How does a small helical protein grip a surface where greasy side chains lie among long, charged ones? That was the problem posed by this site on a DUF1573 domain-containing protein from an uncultured Alistipes species. Leucine, valine and proline offered nonpolar surface, while the arginines and lysine around them called for polar partners.

The target sequence was: MRRRGPLAICCAALLFAGSCGRQQTAVPEQPVAVRTVTVTDSLLLRGGSDTIRLGRLHEGERARVGLQLRNGTDRPMVMLQHELTCGCIALEYDRRPVKPSEALSMQIDFDTRGLYGWQLKLFRLLPAGAREPLRIYVEAEVE

The starting design, a 69-residue minibinder and our initial lead, was: QPVFENDEEFLERMIPAFDYLDENGFPLPEYDRLIDAYQELRNARRRGEDPAEPRRRVEEAFAELEALM

This is the structural model for those sequences.
């Protein structure tokens, strides 16, 4: 396995809307890289997945990424529950209802202490009305 | 007698509370307690456990929230 320049420092003060091609220090106060997922009735019924690719990180880095969950339904969206599969992932979000067309802002923290190599970490989101979870994967290569 | 049978009913029953929260600010501990209670009811249903006691706690939490409105 070959270690690459860390993308934990990824995604410059340029646009971080899912694009990354630069080495940057992680988490300047400038724009947080933000992934947007629209929650529709179809997604609530069948579930879905999305993968947030962080690129290369150095062990010990804490990567912070924004996830916007836009309410694409005609009802309030309430994030009733989430399920983590690793202590290395932490989520922060407001539990208050989100009106149609508005978005829930979620911060994802990925702590790389003690991790090496390719990492794929899953967490699940279970908003009200979900028949199946929305699965979010956080992918990184930790060196 | 069965109340909060599913998430759709929960959302429908919660509309006045959502409006109240929007108008009157945060935080509201009664709302947080209701969400916690409903998580327990939802988990019991998913696991096939008897929902009676979790449902009673949801009804109590909802009544406490309604009393503010």
């Amino acid at each position: 396995m070959r270690r690459r320049g860390p993308l934990a420092i990824c995604c410059a003060a340029l646009l971080f809307a899912g694009s990354c091609g630069r080495q940057q220090t992680a988490v300047p106060e400038q724009p947080v890289a933000v992934r947007t997922v629209t929650v529709t009735d179809s997604l609530l019924l069948r579930g879905g997945s999305d993968t947030i690719r962080l690129g290369r990180l150095h062990e010990g880095e804490r990567a912070r990424v924004g996830l916007q969950l836009r309410n694409g339904t005609d009802r309030p969206m309430v994030m009733l529950q989430h399920e983590l599969t690793c202590g290395c992932i932490a989520l922060e979000y407001d539990r208050r209802p989100v009106k149609p067309s508005e978005a829930l802002s979620m911060q994802i923290d990925f702590d790389t202490r003690g991790l090496y190599g390719w990492q794929l970490k899953l967490f699940r989101l279970l908003p009200a009305g979900a028949r199946e979870p929305l699965r979010i994967y956080v992918e990184a290569e930790v060196e | 007698q069965p109340v909060f049978e599913n998430d759709e009913e929960f959302l429908e029953r919660m509309i006045p509370a959502f409006d109240y929260l929007d108008e009157n600010g945060f935080p509201l501990p009664e709302y947080d307690r209701l969400i916690d209670a409903y998580q327990e009811l939802r988990n019991a249903r998913r696991r096939g456990e008897d929902p009676a006691e979790p449902r009673r706690r949801v009804e109590e939490a909802f009544a406490e929230l309604e009393a503010l409105m």

Every structure and binding effect here is a model prediction, not an experimental finding.

## Design 1: F10H and D32E

Basically, F10H with D32E pushed predicted binding far downward. The binder's Phe10, in helix 1, had packed against target Leu80, while Asp32, in helix 2, only grazed Arg95. No reliable pose emerged, perhaps because polar histidine made a poor partner for leucine, though either mutation could have been responsible.

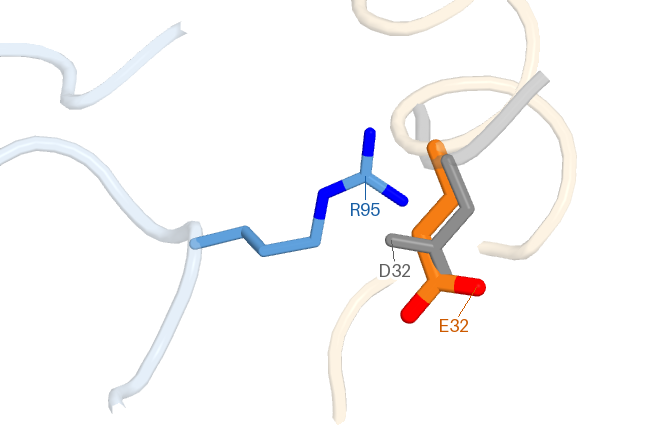
D32E near target Arg95, overlaid on the earlier pose, with the old side chain gray, the new one orange and target residues blue. These views use one predicted model apiece and draw its polar contacts as dashes; some don't hold up in repeat predictions, and the text doesn't count them.

## Design 2: Y31W and Q39I

With Y31W and Q39I, both in helix 2, the binder's modelled hold was about unchanged. Trp31 kept tyrosine's hydrogen bond to the target's Arg95 backbone and added packing on Val78 and Pro97. Ile39 packed on target Leu80 and Gln81 but gave up glutamine's bond to the Leu80 backbone. Binder Phe10 also left Leu80, so gains and losses may have cancelled.

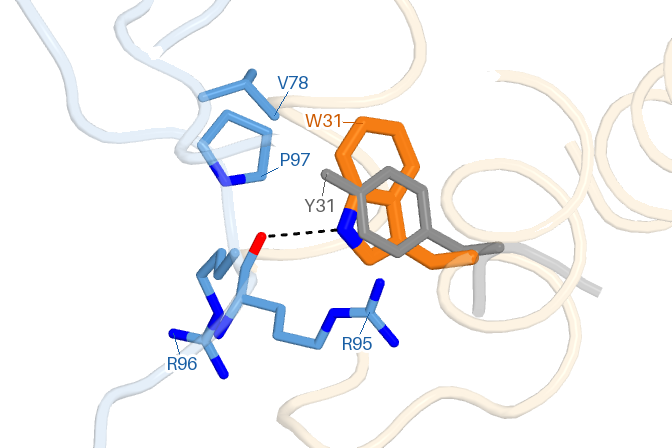
Y31W beside target Val78, Arg95, Arg96 and Pro97.

## Design 3: Y31I and R46K

If tested, Y31I with R46K was expected to finish far behind the current lead. These helix 2 mutations replaced the binder's Tyr31, bonded to target Arg95, and Arg46, salt-bridged to Glu83. Lysine kept the charge, but the complex could not be modelled with confidence, leaving the cause open.

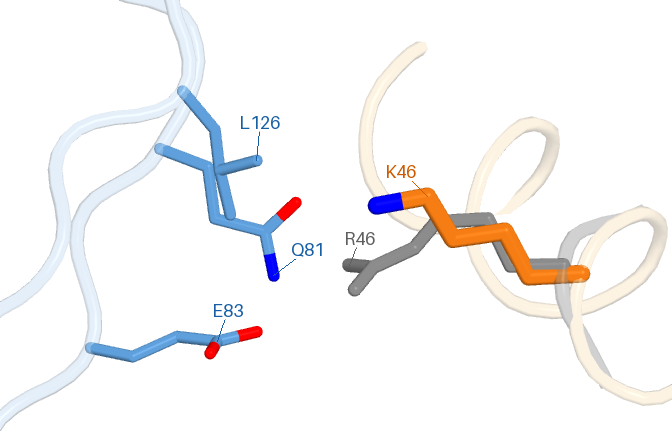
R46K overlaid on the earlier pose, near target Gln81, Glu83 and Leu126.

## Design 4: Y31F

Assessed alone, Y31F was predicted to underperform the current lead, and its placement was uncertain. Only a hydroxyl had gone, suggesting that the binder's bond to the target's Arg95 backbone mattered in this setting.

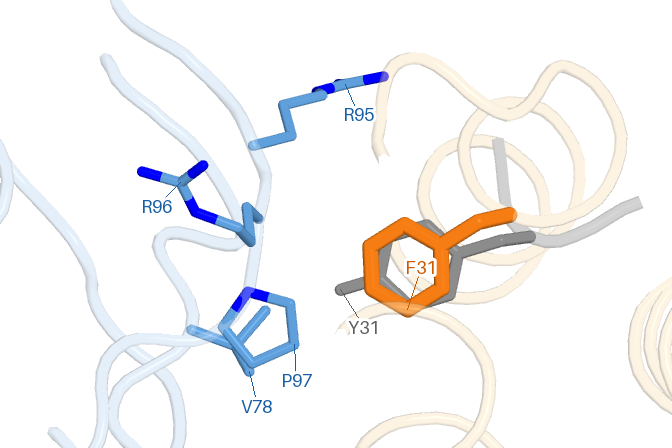
Y31F with target Val78, Arg95, Arg96 and Pro97.

## Design 5: F10G

F10G made predicted binding far weaker, with no dependable pose. Glycine removed the ring that had covered target Leu80, and it may also have loosened helix 1, since its flexible backbone disfavors helices.

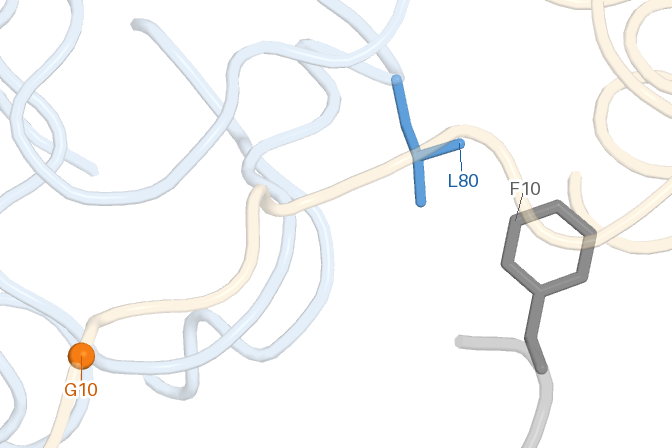
F10G near target Leu80, overlaid on the earlier pose.

## Design 6: E8Y and Y20W

Basically, E8Y with Y20W, both in helix 1, pushed computed binding upward, and this became the current lead. Glu8 had made no lasting contact, whereas Tyr8 packed on target Arg75 and Gly129. Aromatic rings can lie favorably against arginine, a plausible source of the gain. Neither residue at position 20 steadily touched the target, but an indirect contribution remained possible.

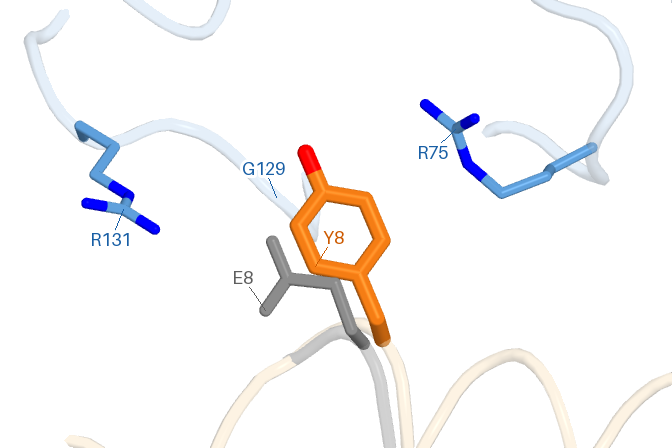
E8Y beside target Arg75, Gly129 and Arg131.

## Design 7: L11I and G25P

In the L11I and G25P variant, the predicted grip was essentially the same, so the lead stayed. In helix 1, Ile11 preserved leucine's packing on target Val78 and Ala128 and added Pro76. In the binder's loop, proline merely brushed target Arg96, as glycine had.

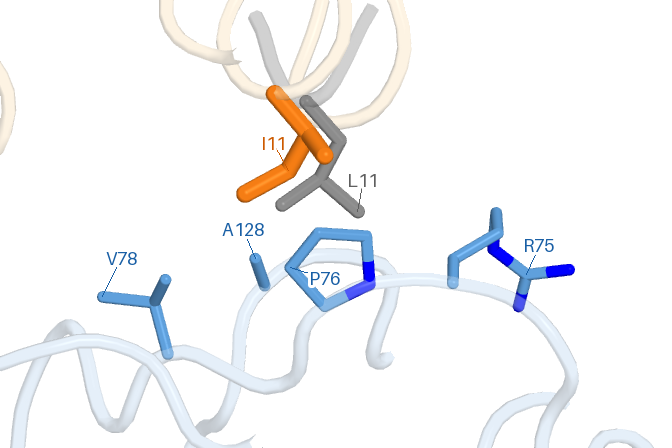
L11I among target Arg75, Pro76, Val78 and Ala128.

## Design 8: D22N and Y31V

D22N with Y31V was expected to fall behind the current lead in a test. Neutral Asn22, in helix 1, lost aspartate's salt bridge to target Lys99. Small Val31 scarcely reached Arg95, where tyrosine had bonded and packed along the target's Arg95 to Pro97 stretch. Either loss could have outweighed the packing gained elsewhere.

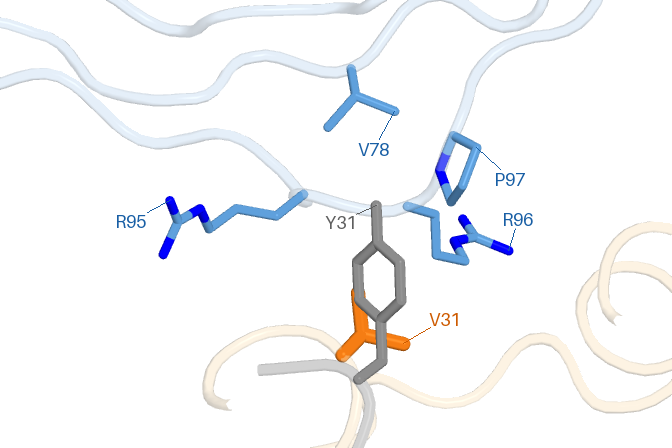
Y31V facing target Val78, Arg95, Arg96 and Pro97.

## Design 9: L11I and L28I

Assessed together, L11I and L28I performed like the current lead in the model and were not kept. Ile11 again added target Pro76 to its contacts, while binder loop position 28 stayed clear of the target. Position 11 apparently accepted either hydrophobic isomer.

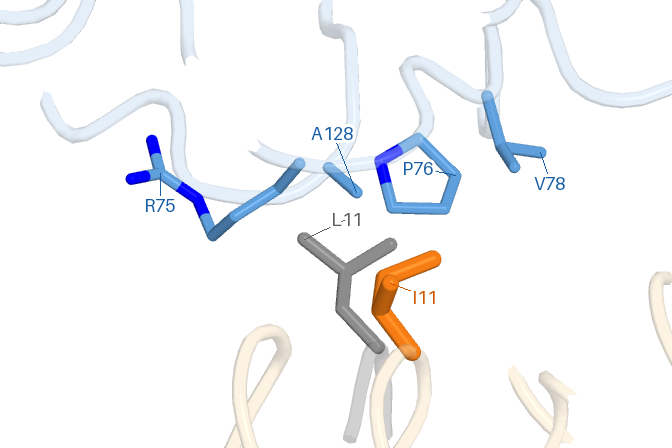
L11I with target Arg75, Pro76, Val78 and Ala128.

## Design 10: M14F and Y31L

M14F with Y31L made predicted binding stronger, and both were carried forward. In helix 1, Met14 had hardly touched target Pro97, but Phe14 spread across Pro76, Val78 and Pro97. Leu31 gave up tyrosine's Arg95 bond and packed only on Pro97. Fuller coverage of this nonpolar patch may have compensated, although neither mutation was tried alone.

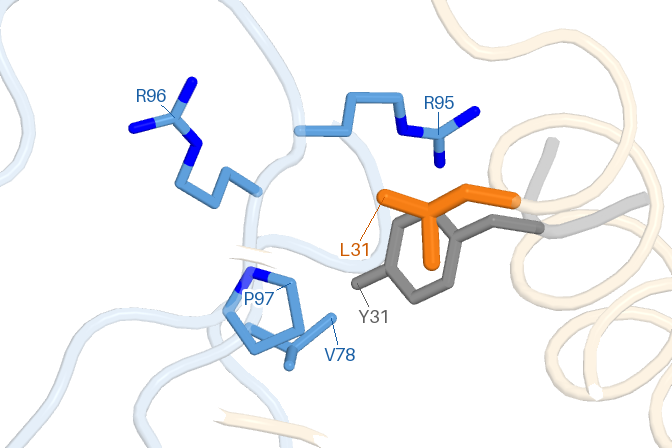
Y31L near target Val78, Arg95, Arg96 and Pro97.

## Design 11: F14W and F18L

Basically, F14W with F18L pushed modelled binding downward. The bulkier Trp14 lost target Pro76, and the smaller Leu18, a turn along helix 1, lost Val98. The paired phenylalanines seemed to fit this surface better.

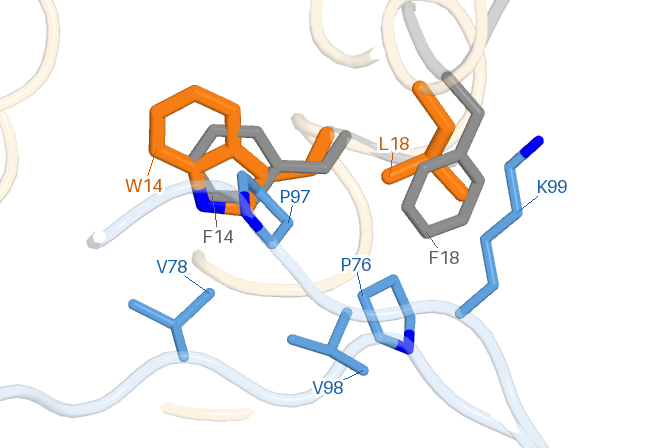
F14W and F18L against target Pro76, Val78, Pro97, Val98 and Lys99.

## Design 12: Y8D

In the Y8D variant, the computed hold was far weaker, and no convincing binding arrangement was found. Aspartate might seem a natural partner for target Arg75, but its charge evidently could not replace the packing of the binder's tyrosine.

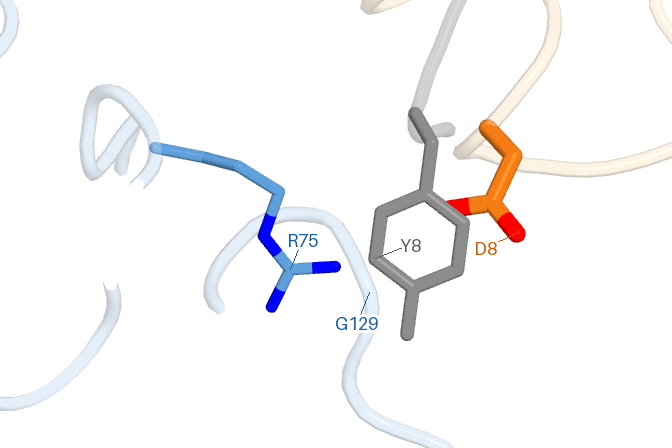
Y8D near target Arg75 and Gly129.

## Design 13: Y8I

If tested, Y8I was expected to trail the current lead by a wide margin. Ile8 made no persistent contact, abandoning target Arg75, and the binder's Leu11, Phe18 and Leu21 each lost some packing. Hydrophobicity alone seemed insufficient without tyrosine's reach and flat face.

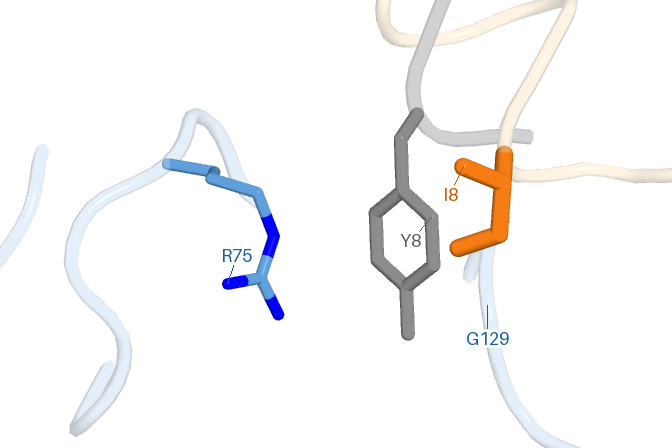
Y8I with target Arg75 and Gly129.

## Design 14: I15A and L31F

Assessed in the model, I15A with L31F badly underperformed the current lead. Phe31 extended leucine's packing to target Arg95 and Arg96, but Ala15, in helix 1, no longer reached Pro76. Binder Leu11 lost Pro76 too, and Phe14 lost Val78. Disrupting that nonpolar cluster probably cost more than the new contacts returned.

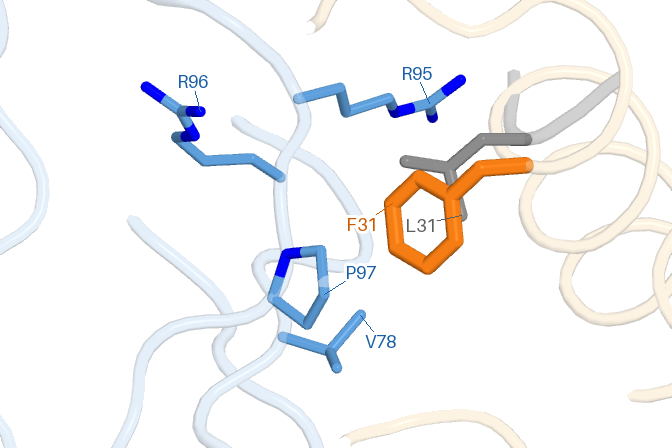
L31F beside target Val78, Arg95, Arg96 and Pro97.

## Design 15: Y8K and D36E

Y8K with D36E made predicted binding much weaker and left the pose unresolved. Lys8 replaced the ring on target Arg75 with a like charge, while Glu36 lengthened the helix 2 side chain that had salt-bridged Arg95. Earlier results at position 8 made lysine a suspect, without clearing glutamate.

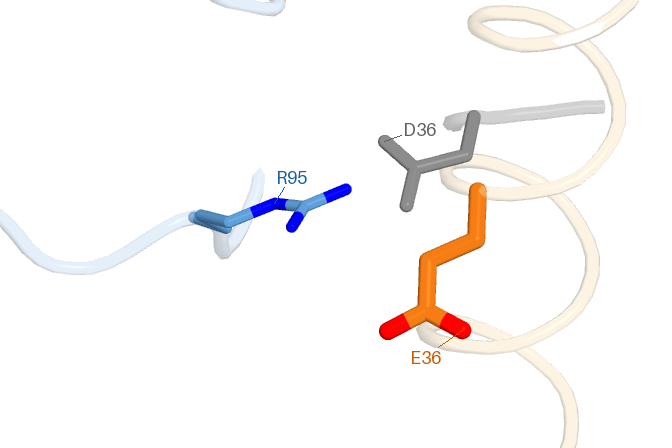
D36E near target Arg95.

## Design 16: Q39M

Basically, Q39M pushed predicted binding upward, giving a new lead. Gln39 had packed on target Leu80 and hydrogen-bonded to Gln81. Methionine surrendered that bond but packed on both and reached Leu126, while binder Phe10 regained Leu80 and Tyr8 regained Gly129. A long, flexible, nonpolar chain apparently suited these strand residues.

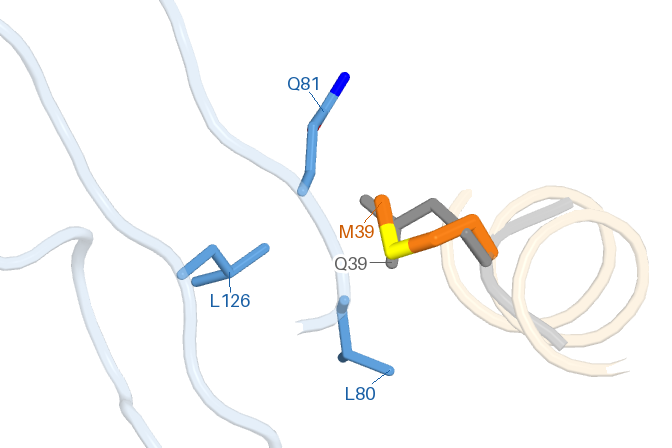
Q39M against target Leu80, Gln81 and Leu126.

## Design 17: D7N and Y38W

With D7N and Y38W, the binder's expected hold was much weaker. Asp7, in helix 1, had packed on target Ala128 and Gly129 and bonded to the Gly129 backbone, while Tyr38, in helix 2, had rested on Leu80. Without a trustworthy pose, the effects of lost charge and added bulk could not be told apart.

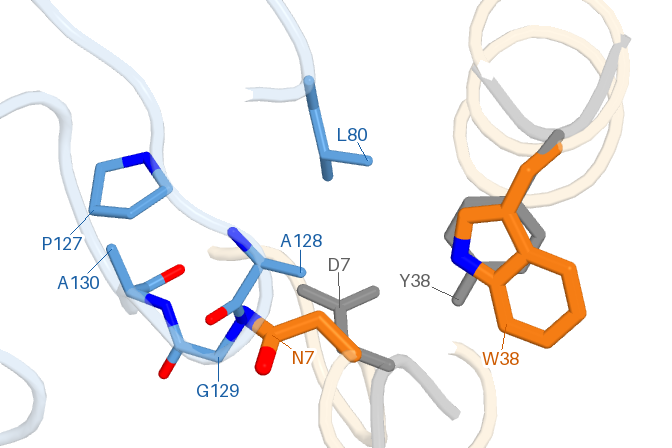
D7N and Y38W overlaid on the earlier pose, near target Leu80, Pro127, Ala128, Gly129 and Ala130.

## Design 18: L11K and F26H

If tested, L11K with F26H was expected to land far behind the current lead, and the model could not place it securely. Leu11 had nestled against target Pro76, Val78 and Ala128, where burying lysine's charge would probably be costly. His26, in the binder's loop, also replaced a ring that had packed on target Asp94 and Arg96.

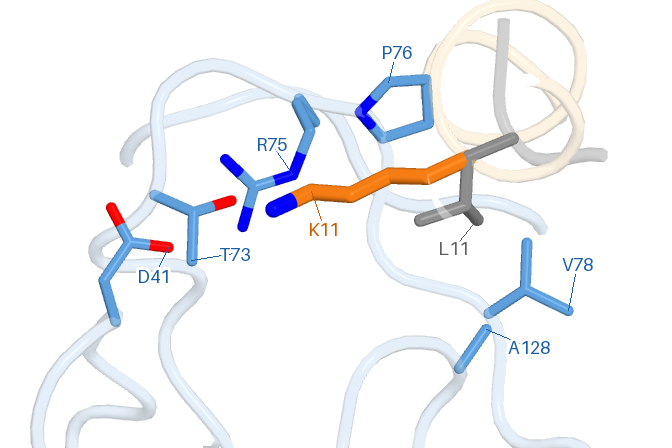
L11K overlaid on the earlier pose, near target Arg75, Pro76, Val78 and Ala128.

## What the predictions favored

The best overall was design 16, carrying E8Y, M14F, Y20W, Y31L and Q39M. It was predicted to bind far better than the start, with a confidently modelled interface.

Its sequence was: QPVFENDYEFLERFIPAFDWLDENGFPLPELDRLIDAYMELRNARRRGEDPAEPRRRVEEAFAELEALM

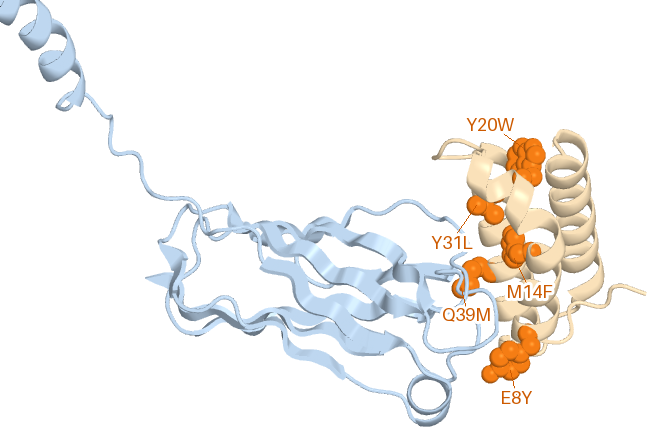
The final complex, with the target pale blue, the binder pale orange and side chains that differ from the start as orange spheres.

The predictions favored broad nonpolar coverage. The binder's Phe14 and Phe18, with Ile15 and leucine or isoleucine at 11, covered the target patch of Pro76, Val78 and Pro97. Binder Phe10, Ile35, Tyr38 and Met39 surrounded target Leu80, and Tyr8 supplied a ring for Arg75. Position 31 depended on context, with tyrosine or tryptophan bonding to the target backbone early on and leucine serving alongside Phe14.

The best design also kept its polar anchors: Asp7 to the target's Gly129 backbone, Asp22 to Lys99 and Asp36 to Arg95. Each was changed only in a paired mutation, so their individual worth remained uncertain. The clearest things to avoid were stripping the ring from binder position 8 or 10 and, more tentatively, putting charge at 11 or shrinking the side chains at 15 and 18.